# Designing an antibody Fv against a RelE/StbE toxin

An arginine near the end of a helix is the landmark of this site, with several light-chain residues of the starting antibody gathered around it. The target is a type II toxin-antitoxin mRNA interferase of the RelE/StbE family, from Candidatus Uhrbacteria.

Target sequence: MYVIVPSKRFRRQVKQLRKADSKLLDQLNGAIETLRLGKTLPRQNNDHSLMGSMRKFRECHIAPDWLLIYRKDEKVLLLELTATGTHTKLFD

Starting Fv: VH: QVQLKESGPGLVAPSQSLSITCTVSGFSLTNVHIHWVRQPPGKGLEWLGMMVADRNEQYNSALKSRLSISKDNSKSQVFLKMNSLQTDDTAMYYCASTINLLEEYKVYWGQGTSVTVSS VL: DIVMTQSPSSLAMSVGQKVTMNCKSSQSLHKNVKGKYYLAWYQQKPGQSPKLLIYFASTRESGVPDRFIGSGSGTDFTLTISSVEAEDLADYFCQQYDKVPYTFGGGTKVEIK

In silico complex, binder last:
Amino acid sequence: MYVIVPSKRFRRQVKQLRKADSKLLDQLNGAIETLRLGKTLPRQNNDHSLMGSMRKFRECHIAPDWLLIYRKDEKVLLLELTATGTHTKLFD
Amino acid sequence: QVQLKESGPGLVAPSQSLSITCTVSGFSLTNVHIHWVRQPPGKGLEWLGMMVADRNEQYNSALKSRLSISKDNSKSQVFLKMNSLQTDDTAMYYCASTINLLEEYKVYWGQGTSVTVSS
Amino acid sequence: DIVMTQSPSSLAMSVGQKVTMNCKSSQSLHKNVKGKYYLAWYQQKPGQSPKLLIYFASTRESGVPDRFIGSGSGTDFTLTISSVEAEDLADYFCQQYDKVPYTFGGGTKVEIK
Repeated sequence: MYVIVPSKRFRRQVKQLRKADSKLLDQLNGAIETLRLGKTLPRQNNDHSLMGSMRKFRECHIAPDWLLIYRKDEKVLLLELTATGTHTKLFD
Repeated sequence: QVQLKESGPGLVAPSQSLSITCTVSGFSLTNVHIHWVRQPPGKGLEWLGMMVADRNEQYNSALKSRLSISKDNSKSQVFLKMNSLQTDDTAMYYCASTINLLEEYKVYWGQGTSVTVSS
Repeated sequence: DIVMTQSPSSLAMSVGQKVTMNCKSSQSLHKNVKGKYYLAWYQQKPGQSPKLLIYFASTRESGVPDRFIGSGSGTDFTLTISSVEAEDLADYFCQQYDKVPYTFGGGTKVEIK
């Protein structure tokens, strides 16, 4: 069981997603709830660690080109929600 | 429009197995959490278990040895199996879906299906 | 498991009276990003499926009349119907959704006399 800690960036991105695609938002929130419960995401989400300086973060695919970037702190059970969006918006 | 509908056998003999299907329409099951809940006649609600992603089943600890939950994403169906039924398993059986947004919570209930365990 | 205890088990009220029912969890519940607890209240009318009334302890679901008021913190939660109506004849259940298993309270039956 994790305590969710969303970034300011993440909160803004969720507000934008809610207006644009409520079904995708439902999928994003389902994935977040799975992570909050300390459970493994479905294989379709392709959950994995990022590379290099970002290797403490994970990314998963809510849709083919829609990502959730997050970090778990298992010692204190924190789920940090860093960002959500397309590859272009998150990495450019 | 999200809708859930349970389909079950109605009457089951003691010691037999129960199988109930929950058919979901209105969204994909890929990150949806489906719960099973039962209610004996005139009594309260009892949470039975949930499917959390394809491989994260969670069960009521008192009933865990008798329960199995599975799903078929292509058919939008979630299944409950309960073994070794006894008369006190007589209840209305519901499926429900939950979506936990950061500041909102959505819950959709099926109509329920009645199961009577009798010889 | 988190045990949810509701009281009273039943009550009968006249139209226009205030109804208060309580729900107590065996351990303190966690809070969401707005400081609200993972607790829901359901209304179940005879012969019907449960209906979500209140979520995050104090937030009314869309379409739920203002007379339904959720409150409380930590382990102690309250559902109040400020002025009960005949259509409020139902069983009311609390449920925590903080930690699996998502346990329900035993319910409060509200009758209108």

All structures here are models, and every effect on binding is a prediction, not a measurement. H: and L: mark the binder's heavy and light chains, each numbered sequentially, and unprefixed residues belong to the target. Each design modifies the reference, the best design so far, which is initially the starting Fv.

## Design 1: H:N100V and H:K106R

Q: In CDR-H3, H:N100 hydrogen-bonds to E33 and rests against it, while H:K106 forms a salt bridge with D26. What do valine and arginine do here?

A: Predicted binding is stronger, and this becomes the reference. H:V100 still rests on E33, without the hydrogen bond, and H:R106 keeps the salt bridge. Arginine's broad charged group may suit D26, though either mutation could be responsible.

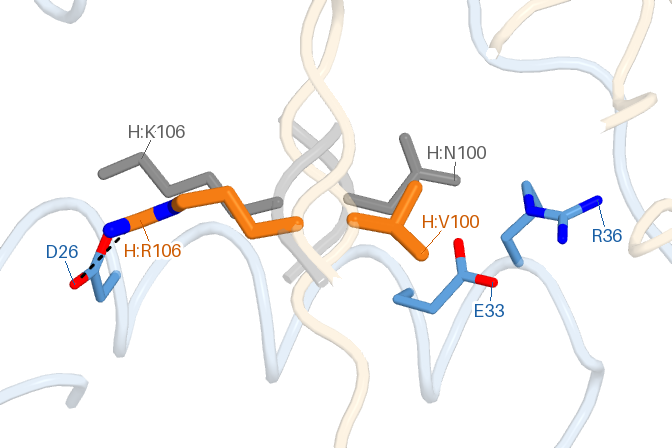
H:N100V and H:K106R near D26, E33 and R36, with old side chains gray, new ones orange and target residues blue. Dashes in these pictures mark polar contacts in a single prediction; the description keeps to bonds found in a majority of the models.

## Design 2: L:Y38Q

Q: L:Y38 in CDR-L1 lies against R36, the landmark arginine. Can glutamine take its place?

A: The modelled interface deteriorates sharply, so tyrosine stays. The variant has no reliable docking position. An aromatic ring probably gives arginine a flat supporting surface that a flexible amide cannot.

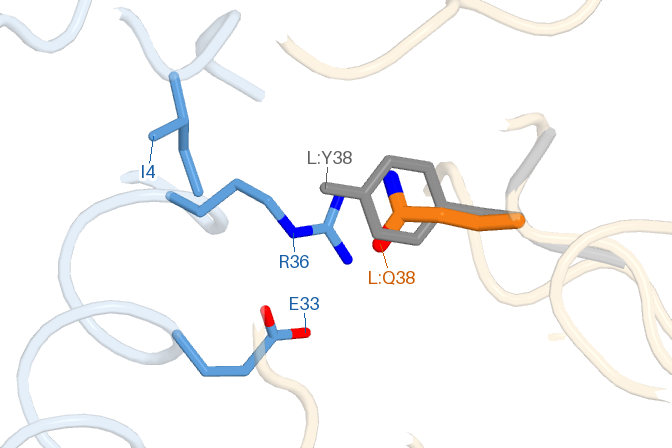
L:Y38Q laid onto the reference pose, with I4, E33 and R36.

## Design 3: H:L101G

Q: H:L101 in CDR-H3 presses on N29. What follows from removing its side chain?

A: The modelled interface improves, and glycine is carried forward. H:G101 only grazes N29, but H:E104 gains a hydrogen bond to it. Extra room or flexibility may let the loop offer this polar residue a polar partner.

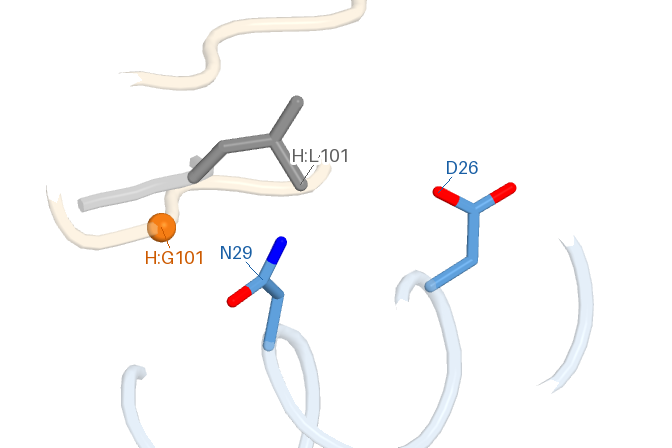
H:L101G beside D26 and N29.

## Design 4: H:N56D

Q: H:N56 in CDR-H2 touches K39 and hydrogen-bonds to the T40 backbone. Does a negative charge matter here?

A: Predicted binding is essentially unchanged, and the reference stands. Aspartate keeps both contacts, and H:R55 now touches R43. No salt bridge to K39 appears, which may explain why the charge adds nothing.

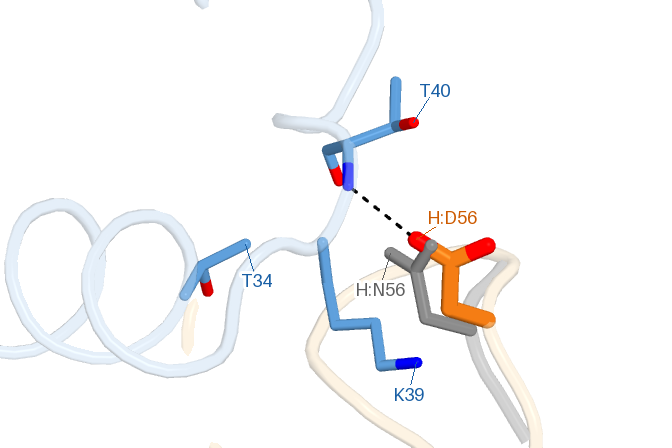
H:N56D with T34, K39 and T40.

## Design 5: L:H30R and L:V33Y

Q: In CDR-L1, L:H30 brushes V3, and L:V33 sits on I4 and P6. How do larger side chains fare?

A: Predicted binding is stronger, making this the reference. L:R30 hydrogen-bonds to the M1 backbone, and L:Y33 spans P6 and R11. Hydrogen bonds also form from L:Y102 to R36 and from H:N31 to T34.

These gains, which cannot be assigned to one mutation, apparently outweigh the costs: L:R30 brings positive charge near R36, L:D98 loses its salt bridge with R36, and H:L102 leaves I4.

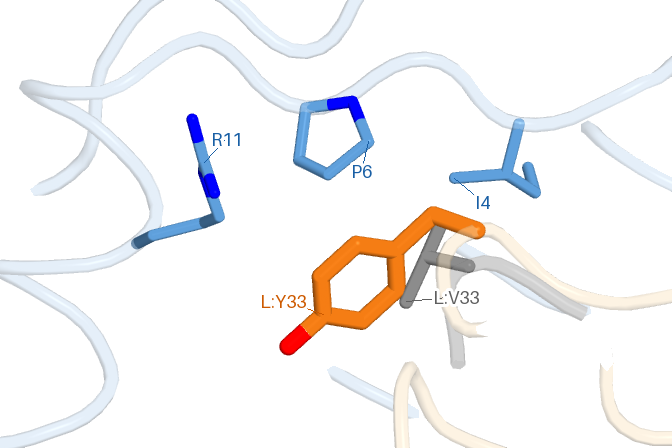
L:V33Y with I4, P6 and R11.

## Design 6: H:A53N and H:Q58F

Q: In CDR-H2, H:A53 contacts P42 and H:Q58 contacts K39. What happens when both grow?

A: The result is weaker predicted binding, and neither is kept. H:N53 adds a hydrogen bond to the T40 backbone, and H:F58 reaches L37. However, H:H33 loses its bond to the G30 backbone, H:T30 leaves P42, and H:V52 leaves L37. The added bulk may displace neighbouring contacts.

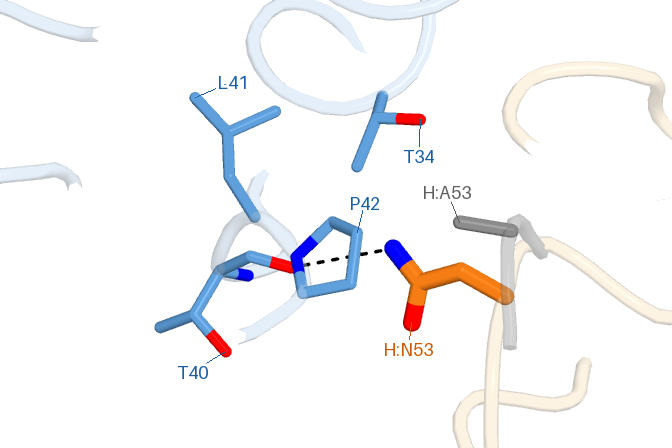
H:A53N with T34, T40, L41 and P42.

## Design 7: H:N56D

Q: With CDR-L1 altered, H:N56 still touches K39 and bonds to the T40 backbone. How does aspartate do in this setting?

A: Predicted binding again holds level, and asparagine remains. H:D56 touches K39 but now lacks the backbone bond, suggesting that this bond contributes little.

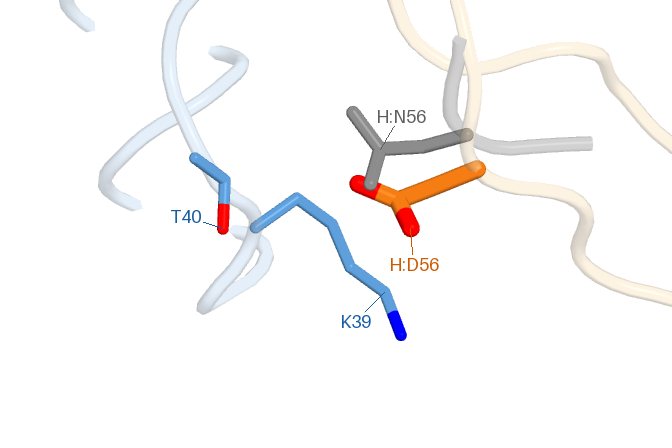
H:N56D beside K39 and T40.

## Design 8: H:N31H and L:Y38E

Q: H:N31 in CDR-H1 contacts G30, A31 and P42 and hydrogen-bonds to T34 and N45. L:Y38 lies against R36. What do histidine and glutamate bring?

A: Predicted binding is far weaker, so both are dropped. H:H31 touches only Q27, and L:E38 hardly reaches R36 despite its opposite charge. H:I99 and H:V100 also lose contact with N29 and E33, respectively. Design 2 makes the missing ring a likely cause, though histidine may contribute.

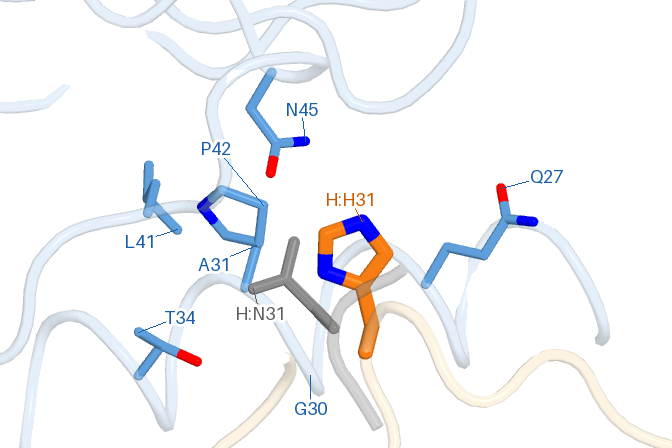
H:N31H with Q27, G30, A31, T34, P42 and N45.

## Design 9: H:L102I and L:Y102L

Q: H:L102 in CDR-H3 covers P6 and F10. L:Y102 in CDR-L3 hydrogen-bonds to R36 and touches L37. How do isoleucine and leucine compare?

A: The modelled interface is about as good, and the reference is retained. H:I102 covers the same nonpolar patch, while L:L102 makes no lasting contact. This tyrosine seems dispensable, unless isoleucine offsets its loss.

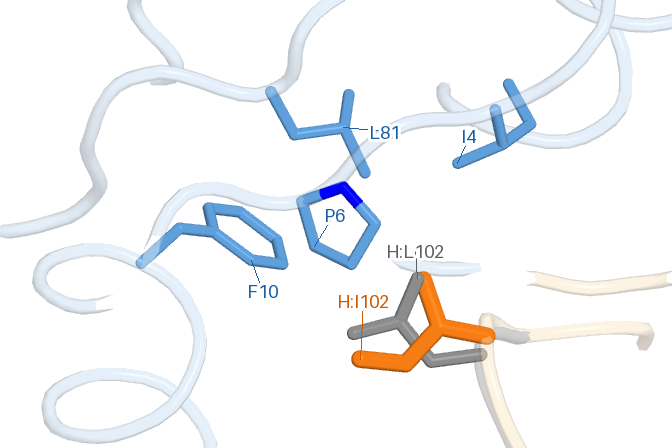
H:L102I with I4, P6, F10 and L81.

## Design 10: H:I34V

Q: H:I34 in CDR-H1 has no persistent target contact. Does shortening it matter?

A: Predicted binding hardly moves, so isoleucine stays. Valine also remains clear of the target. H:T30 trades its P42 contact for a backbone hydrogen bond with Q27, and H:N31 loses its bond to T34, changes that may roughly cancel.

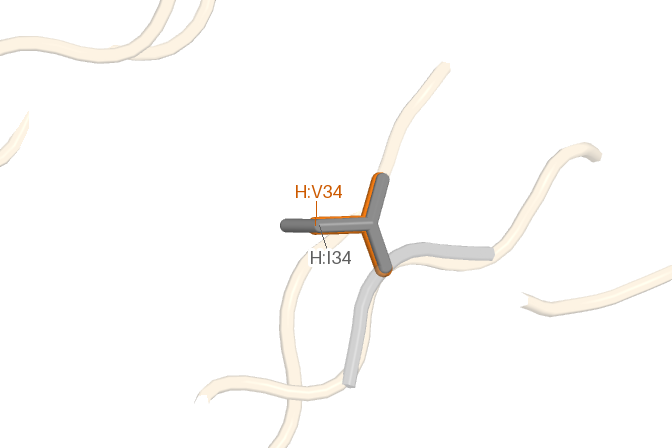
H:I34V, with no target residue close enough to draw.

## Design 11: L:Y33E and L:Y38N

Q: L:Y33 rests on P6 and R11, and L:Y38 on R36. Can smaller polar residues serve these arginines?

A: The modelled interface deteriorates, and both tyrosines stay. L:E33 keeps only P6, forming no salt bridge with R11, and L:N38 has no stable contact. Lost ring packing is a plausible cause, although the two effects cannot be separated.

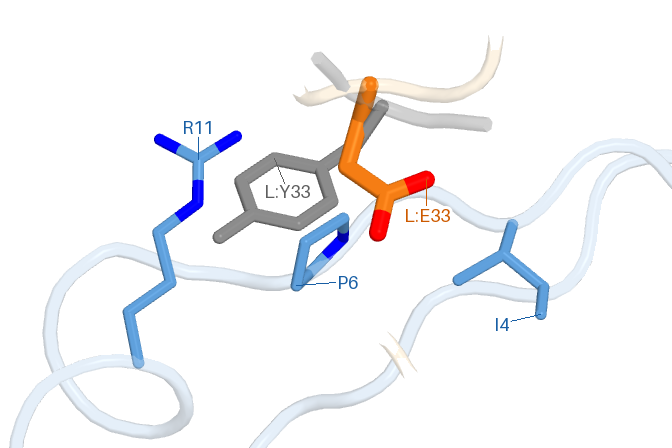
L:Y33E with I4, P6 and R11.

## Design 12: H:I99S and H:G101S

Q: H:I99 lies across D26 and N29, and H:G101 skims N29. What do two serines do to CDR-H3?

A: Predicted binding becomes much weaker, leaving the reference in place. The model finds no dependable pose. Serine may be too small to replace isoleucine's packing, or may restrict a loop that benefits from glycine.

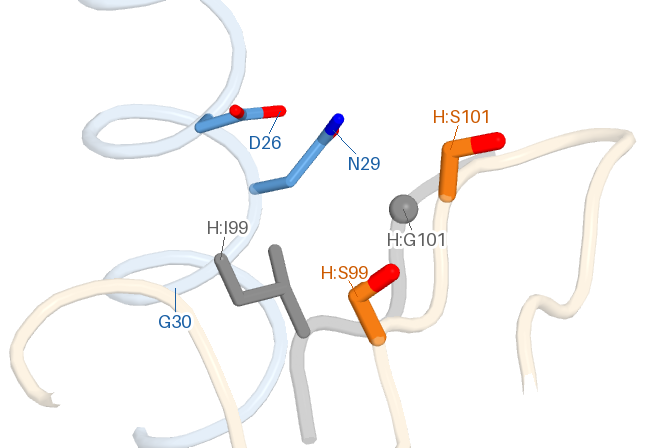
H:I99S and H:G101S with D26, N29 and G30.

## Design 13: L:Y33K and L:D98L

Q: L:Y33 contacts P6 and R11, while L:D98 in CDR-L3 bonds to R36 through its backbone. How do lysine and leucine perform?

A: Predicted binding is weaker, and the pair is discarded. L:L98 preserves the backbone bond and adds contact with M1, but L:K33 makes no regular contact, and L:Y102 loses R36 and L37. As in design 11, removing the ring at L:33 may be costly, though neither design isolates it.

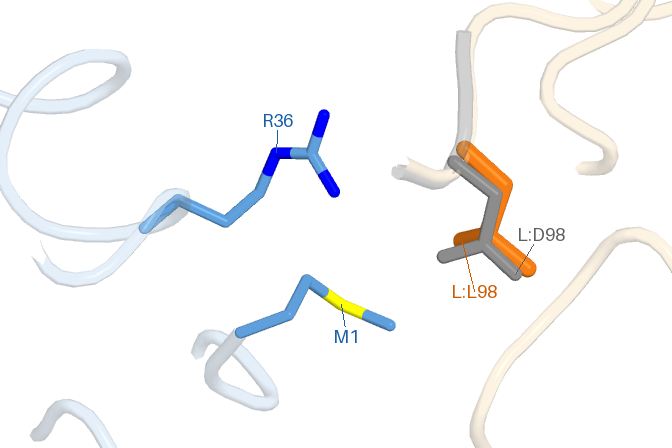
L:D98L with M1 and R36.

## Design 14: H:I99R and H:V100H

Q: H:I99 touches D26 and N29, and H:V100 touches E33. Do arginine and histidine suit this acidic stretch?

A: The modelled interface deteriorates severely, and neither is adopted. No trustworthy pose emerges, so contacts cannot explain the result. The larger side chains may not fit against the helix, whatever their charge. Design 12 also replaces H:I99, hinting that its shape matters.

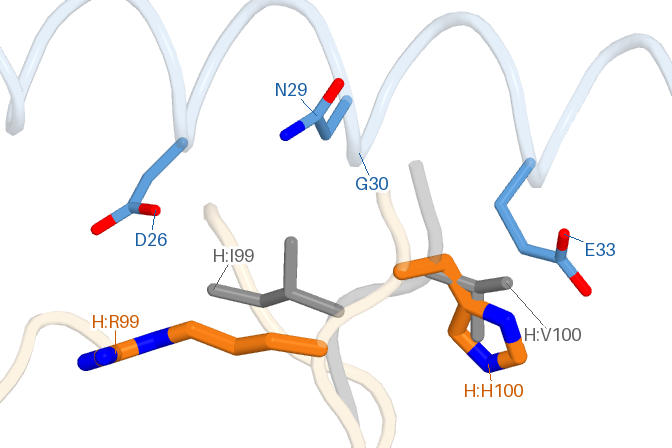
H:I99R and H:V100H with D26, N29, G30 and E33.

## Design 15: H:N31S

Q: H:N31 bonds to T34 and N45 and touches G30, A31 and P42. What changes with serine?

A: Predicted binding stays much the same, as does the reference. H:S31 gives up those contacts and touches Q27 instead. The asparagine's network therefore looks optional, which points further toward L:Y38E as the problem in design 8.

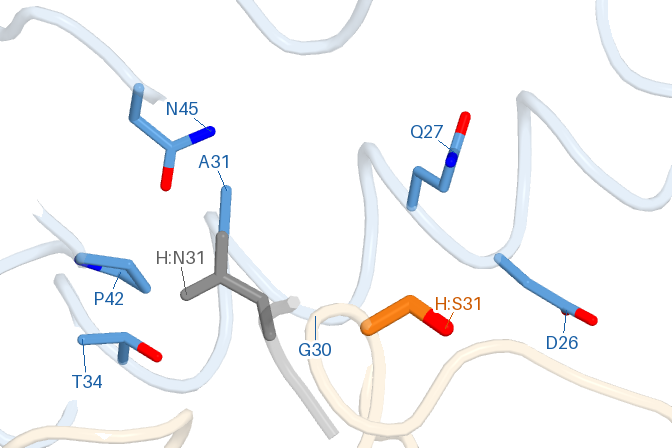
H:N31S with Q27, G30, A31, T34, P42 and N45.

## Design 16: H:S28D and H:D54N

Q: H:S28 in CDR-H1 just reaches Q27, and H:D54 in CDR-H2 rests on P42. What comes of moving the negative charge between these loops?

A: The modelled interface shows no real change, and the reference is kept. H:D28 makes a backbone hydrogen bond with Q27, while H:N54 leaves P42 and only brushes Q44. H:N31 shifts from T34 and P42 toward Q27. This region seems to allow several comparable arrangements.

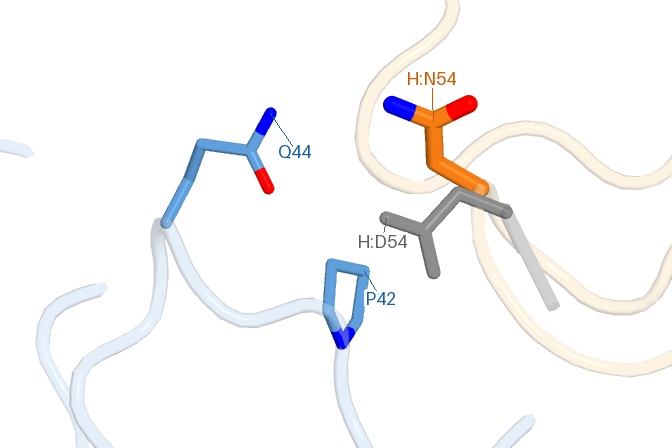
H:D54N with P42 and Q44.

## What this target wants

Design 5 is the best overall, with a confidently modelled interface and far stronger predicted binding than the start. It carries H:N100V, H:L101G, H:K106R, L:H30R and L:V33Y.

Final Fv: VH: QVQLKESGPGLVAPSQSLSITCTVSGFSLTNVHIHWVRQPPGKGLEWLGMMVADRNEQYNSALKSRLSISKDNSKSQVFLKMNSLQTDDTAMYYCASTIVGLEEYRVYWGQGTSVTVSS VL: DIVMTQSPSSLAMSVGQKVTMNCKSSQSLRKNYKGKYYLAWYQQKPGQSPKLLIYFASTRESGVPDRFIGSGSGTDFTLTISSVEAEDLADYFCQQYDKVPYTFGGGTKVEIK

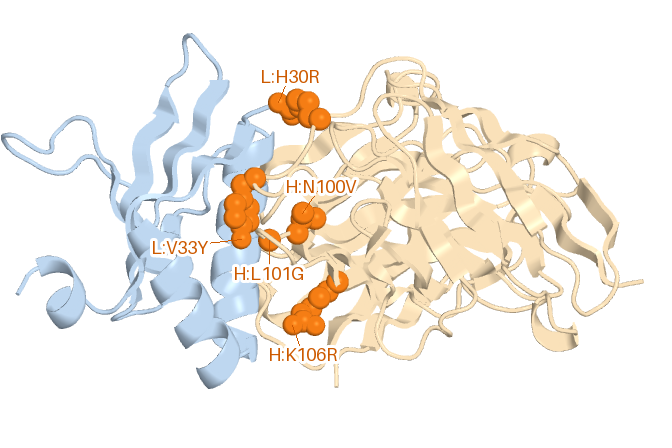
The final complex, with the target pale blue, the binder pale orange and side chains that differ from the start as orange spheres.

The predictions most clearly favor tyrosine at L:38 against R36, which also bonds to the backbones of L:Y97 and L:D98. They support a second ring at L:33, over P6 and R11, alongside L:R30 reaching M1, though that evidence comes from paired mutations.

Along the helix bearing D26, N29 and E33, the models prefer branched nonpolar residues at H:99 and H:100, with glycine at H:101. H:E104 supplies polar contacts to N29 and R18, and H:R106 pairs with D26. Leucine or isoleucine at H:102 covers P6 and F10.

Modest substitutions at H:28, H:31, H:34, H:54, H:56 and L:102 appear tolerated. The predictions argue against trading the CDR-L1 tyrosines for polar or charged residues, replacing H:I99 and its neighbours with serines or bulky basic residues, and enlarging H:53 and H:58 together. On this surface, they favor preserving close packing over adding a complementary charge.